The target was the regulatory protein RecX from Bacillota, possibly a single domain of it: MGIVTKIVEQKNNKENVNIYIDHEFFAGVHKEVIYKFRIEEGIQVDKEKLELLIFDENLRRAKNRAFSILARTMQSEMLLRDKLSKEGYQGEIIDNVIEILKEYKMVNDEEYAKNYVRNKINSNKYGKKRIIFELTKKKISEDIINKVISEIEDEKIYENAVYLAKKKLRSIKDKDKNKIYQKLSQHLAYKGYDYEIIKKVVNAVMKDSSN

The starting design was a 64-residue minibinder: MKDIYEELKEELEKKAEEVKNLSFDEAVDILFAAIKEKSEKLDQQQIHKMLNSGLRIYKEIKNQ

In silico complex, binder last:
Amino acid sequence: MGIVTKIVEQKNNKENVNIYIDHEFFAGVHKEVIYKFRIEEGIQVDKEKLELLIFDENLRRAKNRAFSILARTMQSEMLLRDKLSKEGYQGEIIDNVIEILKEYKMVNDEEYAKNYVRNKINSNKYGKKRIIFELTKKKISEDIINKVISEIEDEKIYENAVYLAKKKLRSIKDKDKNKIYQKLSQHLAYKGYDYEIIKKVVNAVMKDSSN
Amino acid sequence: MKDIYEELKEELEKKAEEVKNLSFDEAVDILFAAIKEKSEKLDQQQIHKMLNSGLRIYKEIKNQ
């Protein structure tokens, strides 16, 4: 048991307050928590019980915030952790939220990466280099990236590159074969294809079009 | 297969007066409970669609 001796606004976050019990710092909470649990200066509280209530409320708030973030866009685990940390949630709270979200499939980096790869291969026809770059920017681990990239069939990569090269060729006005080769190669490089695939595809596409 | 957005919209509009009276936090708690119930049957993209659709429909109903 203890007496709430002081409740003060946090300097850096006016939505939060610090609670002092028996003249010692006890907890930082969102100010609505003191209204919800009717915490006032001068009241006697069970410190153990209040600690549990505050933890549960902070967990609920962090979960609801994570839910709101995920509802707008899928997140990798590390990006979601970073966002919650920047909003001031403690690491133990963030760990618990992430664990819950993983249990119910709301966060899963491997499944996220597999879906990302499938969509980018089928729709944007990206090469492997660009997919690796973009997954890295989303803070997907190297192990997961290597796994999902290794599952892409080489024939599909080749077919996509041929499609893009043929489509690009129709829009090129130049008649100089060296300039055509350069423009096709630059287009495929931008889409993320490696040099060996670019060379093979551009040569094949230019040979077919000369017939 | 039935679109998650259309299924949720039909269910929530039947209960529009109840939904209109929910706070955001209450709506999130209800939607999370529904996701927990269905999570073993759905993949991550379907769960994300459920999240997005549920909150979007809630906001549409609140603005009516």

The site centered on a hydrophobic patch formed by RecX F67, L70, A71 and M106, flanked by basic R60 and K63 on one side and by M74, E111 and N115 on the other. The binder covered it with helices 2 and 3 and their connecting loop. All structures and binding effects described here were computed, not measured.

The first mutant was V28I+E40K, both in helix 2. Binder V28 rested against target N64 and F67, while E40 only grazed target K105. Carrying the pair, the binder was predicted to attach more firmly than the starting design. Both new residues kept the old partners, and binder L51 lost contact with target M106, so the contacts did not explain the gain. This mutant became the current lead.

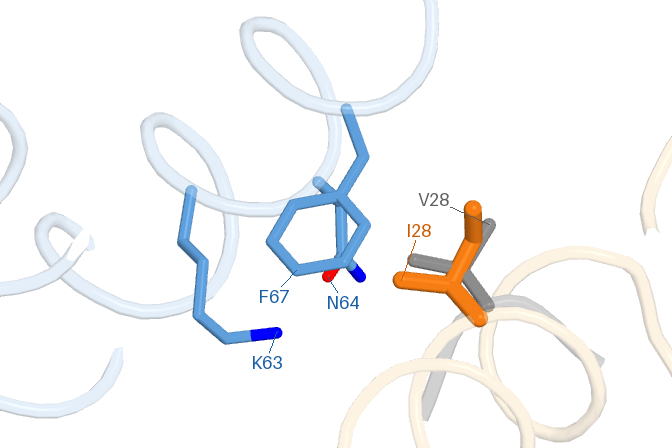
V28I near target K63, N64 and F67, with the old side chain in gray, the new one in orange and target residues in blue. In every panel, a dashed line is a polar contact in that particular model; the text counts only contacts that most of the models share.

Q44L+I47Q changed helix 3. Binder Q44 touched target M74 and hydrogen-bonded with E111 and Y112, and I47 leaned on target K105. The computed verdict on binding was unfavorable. L44 lay against target M74, M106, E111 and Y112, and Q47 bonded to the backbone of target K105 and M106, but binder S39 lost its hold on target Y104 and K105. The new interactions may not have repaid those lost, and the pair was dropped.

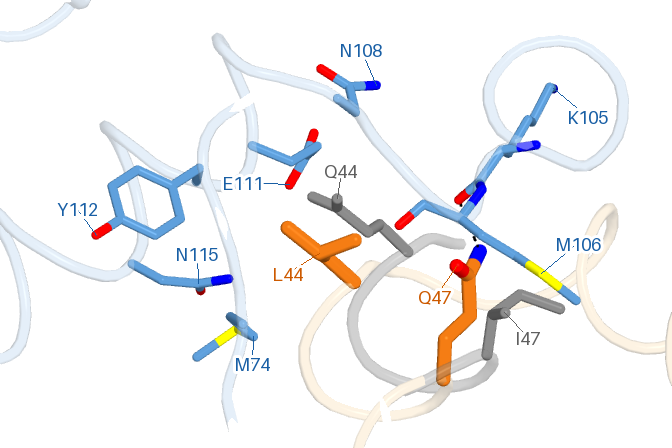
Q44L+I47Q with target M74, K105, M106, E111 and Y112.

I28H+S39Q altered two helix 2 residues: I28, which lay against target N64 and F67, and S39, which touched target Y104 and made a backbone hydrogen bond to K105. The pair was worth a look because it greatly impaired predicted binding. Both replacements kept the same contacts, leaving the cause unclear. A rigid imidazole or a longer glutamine may have fitted poorly, but neither was tested alone.

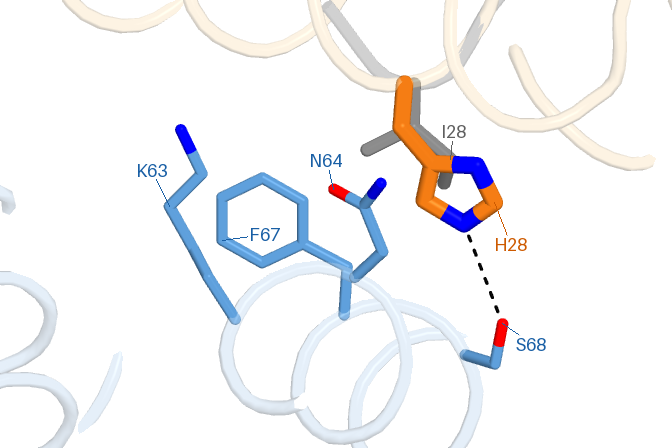
I28H beside target K63, N64, F67 and S68.

N52G removed a helix 3 side chain that hydrogen-bonded to the backbone of target A71. This mutant was expected to associate about as readily as the current lead and was not kept. G52 hardly reached A71, suggesting that the bond had contributed little.

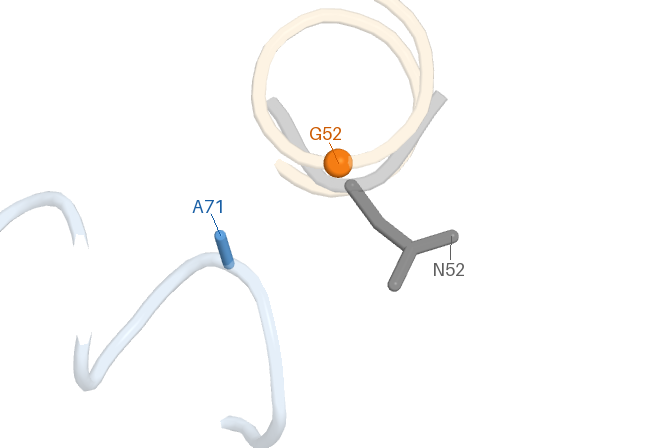
N52G next to target A71.

L51M changed a helix 3 leucine seated on target F67, L70 and A71. With methionine there, the binder was predicted to hold on more firmly. M51 kept those partners and also reached target M106. Binder L31 and I35 gained contact with target F67, and binder D29 formed a salt bridge with target R60. The longer, flexible side chain probably fitted the hydrophobic patch better than branched leucine. L51M joined the current lead.

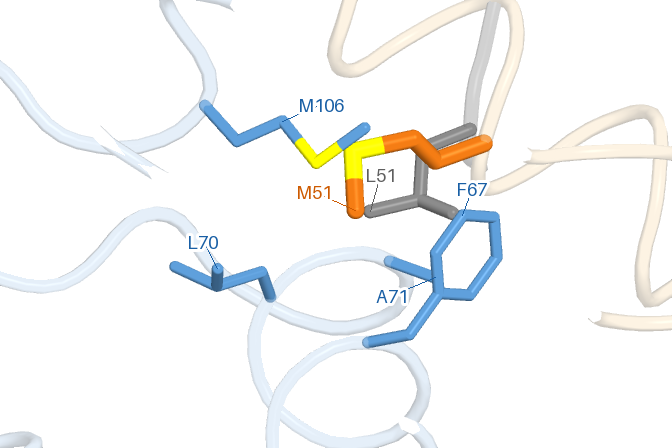
L51M among target F67, L70, A71 and M106.

Next came I47L+H48E in helix 3. Binder I47 touched target K105, while H48 lay against target M74 and bonded to the backbone of L70. Here the predicted effect on binding was unfavorable. L47 still met K105, but E48 bonded to the backbone of target T73 and M74 instead, and binder D43 came close to the like-charged target E111. A carboxylate may have been costly at the edge of a hydrophobic patch, though I47L could have shared the blame.

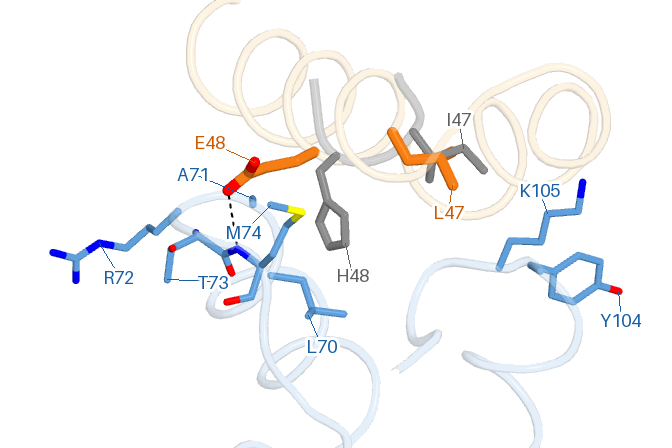
I47L+H48E with target L70, T73, M74 and K105.

D43A sat in the binder loop before helix 3, where the aspartate only brushed target E111. It merited a look because it weakened modelled binding, despite removing an acid near another acid. A43 had no stable target contact, and the interface offered no clear explanation. Aspartate often caps the start of a helix, so D43 may have supported the binder's own shape.

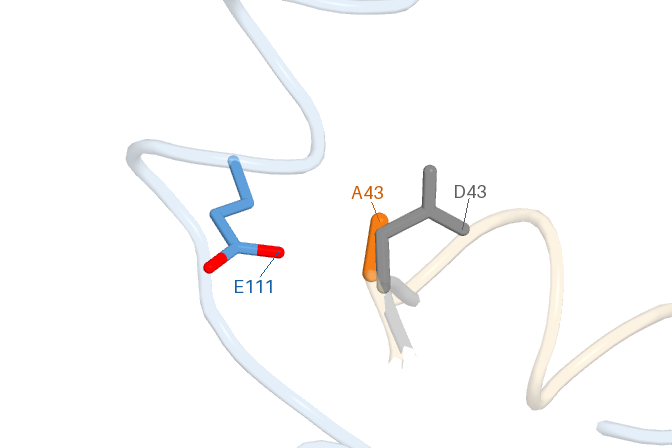
D43A near target E111.

D25T+Q45I+N52M spanned both helices. Binder D25 touched target R60 and hydrogen-bonded to N64, Q45 met target M74, and N52 bonded to the backbone of target A71. The mutant was predicted to associate less readily than the current lead. T25 stayed with R60 and N64, I45 touched target M74 and N115, and M52 scarcely met A71. Since N52G had given up the same bond without apparent cost, that loss alone was an unlikely cause.

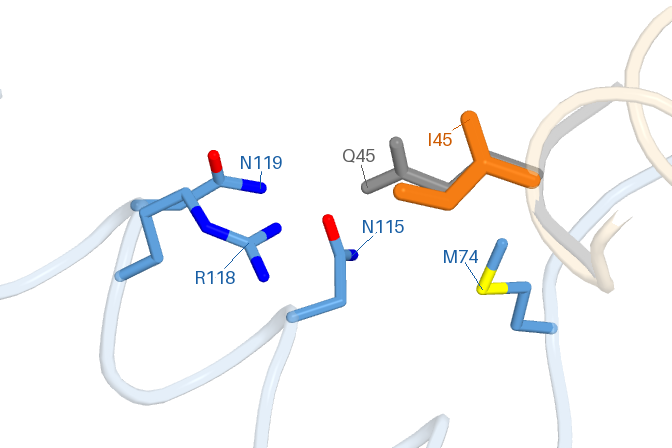
Q45I with target M74, N115, R118 and N119.

D29S+K36E changed two charges on helix 2, where D29 formed a salt bridge with target R60 and K36 lay along target Y104. Carrying both, the binder was expected to attach less firmly. S29 lost the bridge and only grazed target N64, while E36 still met Y104. The missing charge pair was a plausible cause, although it was not isolated.

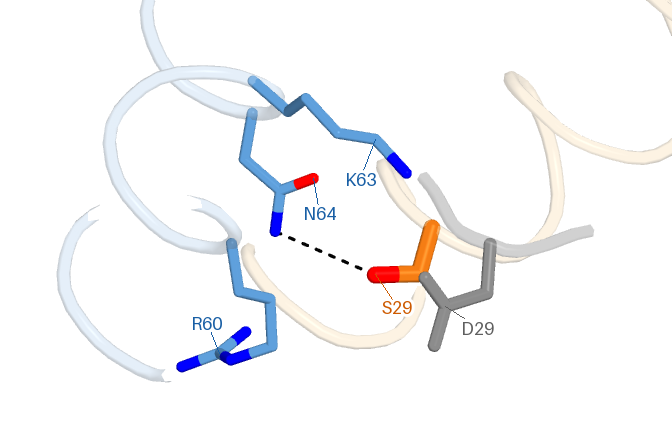
D29S beside target R60, K63 and N64.

L55S replaced a helix 3 leucine that covered target F67, S68 and A71. The modelled binding verdict was unfavorable. S55 retained only a glancing contact with A71, so the small polar side chain probably left part of the hydrophobic surface uncovered.

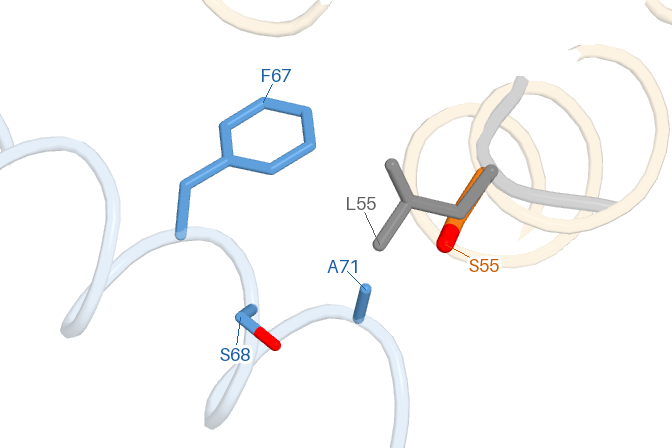
L55S with target F67, S68 and A71.

I47V+N52S revisited binder I47, against target K105, and N52, bonded to the backbone of target A71. The point of interest was that predicted binding hardly moved. V47 touched target K105 and M106, and S52 rested on A71 without the hydrogen bond. Both positions seemed to accept smaller residues, and the current lead stayed as it was.

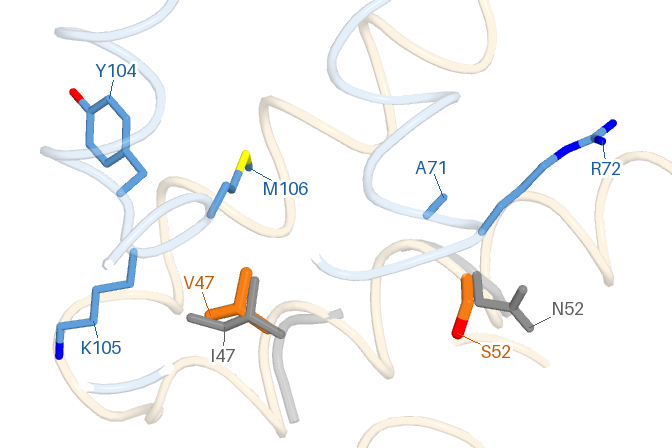
I47V+N52S near target A71, K105 and M106.

F24E+Q44F+I47V combined one helix 2 mutation with two in helix 3. Binder F24 skimmed target S68, Q44 touched target E111 and bonded to the backbone of Y112, and I47 met target K105. This mutant was predicted to associate more readily than the current lead. E24 remained peripheral and V47 kept K105, while F44 nestled among target M74, K105, M106, V107, N108 and E111. The broad aromatic ring was the likeliest contributor, though no single mutant confirmed it. All three mutations were carried forward.

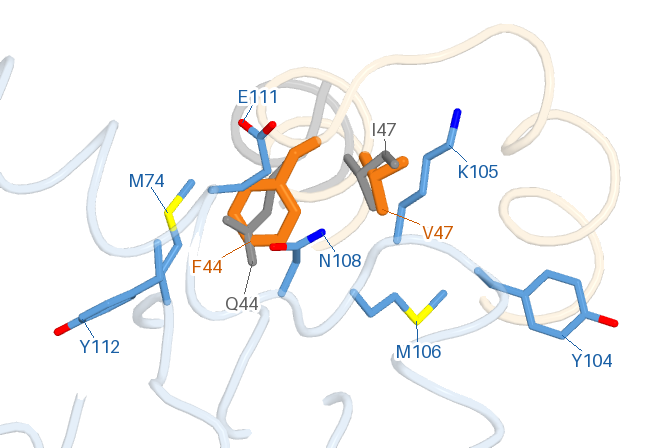
Q44F+I47V among target M74, K105, M106, N108 and E111.

D29Y+K40E+Q45F followed. Binder D29 now made salt bridges with target R60 and K63 and a hydrogen bond to N64, K40 grazed target K105, and Q45 bonded to target N115. With these mutations, the computed attachment was less firm. Y29 lay against R60 and N64, E40 made a backbone hydrogen bond to K105, and F45 touched target M74 and N115. As in D29S+K36E, losing the acid that faced the target's basic residues may have been the cost.

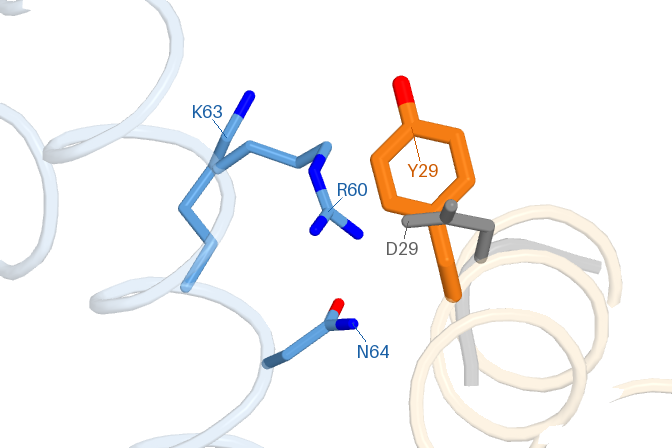
D29Y with target R60, K63 and N64.

Q45E changed only the helix 3 glutamine that bonded to target N115. The predicted verdict was neutral, and the mutation was not kept. E45 formed a salt bridge with target R118 instead, apparently trading one polar interaction for another of similar value.

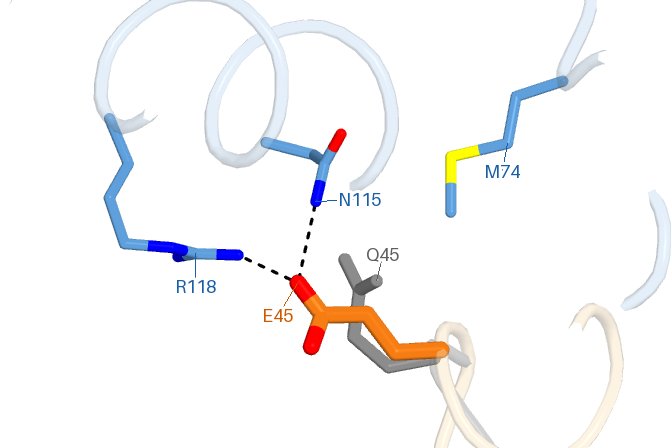
Q45E near target M74, N115 and R118.

In I28Q+K40Q+Q45M, the outgoing I28 lay against target N64 and F67, K40 brushed target K105, and Q45 bonded to target N115. The set deserved a look because it left computed binding about level with the current lead. Q28 kept N64 but lost F67, Q40 stayed marginal, and M45 touched target M74 and N115. Binder D25 also gained a salt bridge with target R60. Gains may have offset losses, but the result argued against a strict need for a hydrophobic residue at binder position 28.

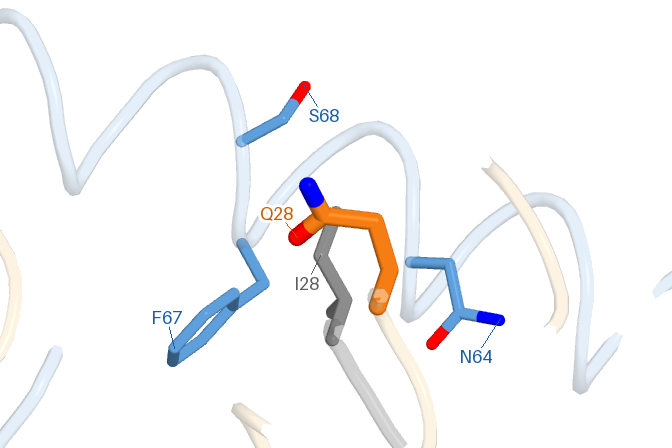
I28Q beside target N64, F67 and S68.

Q45E+H48Q replaced binder Q45, bonded to target N115, and H48, which now touched target L70 and M74 and bonded to the backbone of M106. The mutant was expected to associate about as readily as the current lead. E45 again paired with target R118, and Q48 bonded to the backbone of target K105 and M106. A neutral hydrogen-bond donor therefore seemed able to stand in for histidine.

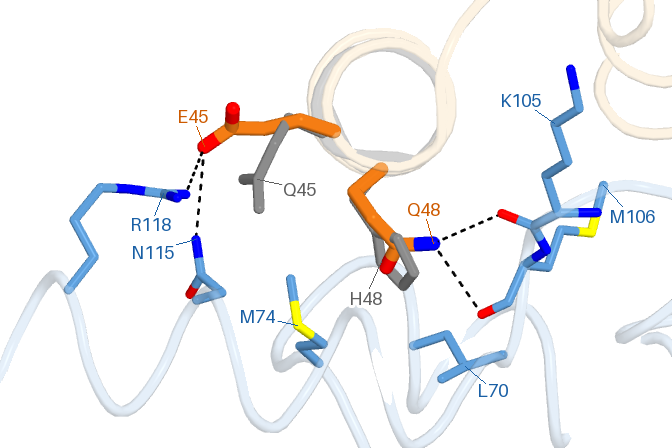
Q45E+H48Q with target L70, M74, K105, M106, N115 and R118.

The best design overall carried F24E+V28I+E40K+Q44F+I47V+L51M. It was predicted to bind far better than the starting design, with a confidently modelled interface.

Its sequence was: MKDIYEELKEELEKKAEEVKNLSEDEAIDILFAAIKEKSKKLDFQQVHKMMNSGLRIYKEIKNQ

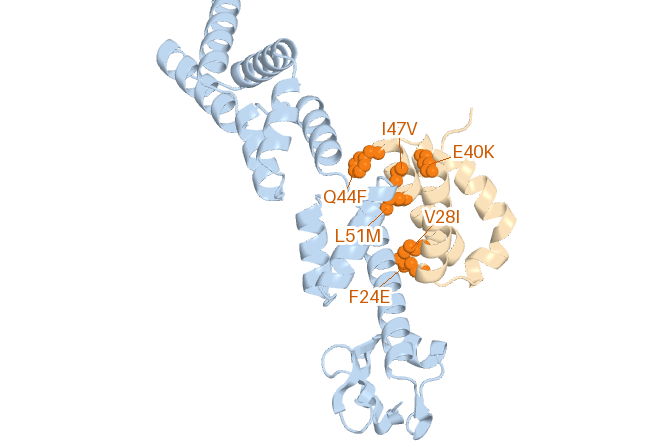
The whole final complex, with the target in pale blue, the binder in pale orange and side chains that differ from the start as orange spheres.

Taken together, the predictions favored thorough hydrophobic coverage of target F67, L70, A71 and M106. Binder I28, L31, F32 and I35 supplied it from helix 2, and M51 and L55 from helix 3. Single mutants supported methionine over leucine at 51 and leucine over serine at 55. Phenylalanine at binder 44 appeared to suit the surface between target M74 and the K105–N108 loop, although that evidence came from a combination.

Around that core, the predictions favored keeping the binder's acidic D29 opposite target R60 and K63, a small S39 by target Y104 and K105, D43 in the loop, and histidine or glutamine at 48. Binder positions 45 and 52 were more forgiving, and 47 accepted isoleucine or valine. The clearest things to avoid were L55S, D43A and especially I28H+S39Q. Combinations that removed the acid at 29, placed one at 48, or paired leucine at 44 with glutamine at 47 were also predicted to weaken binding.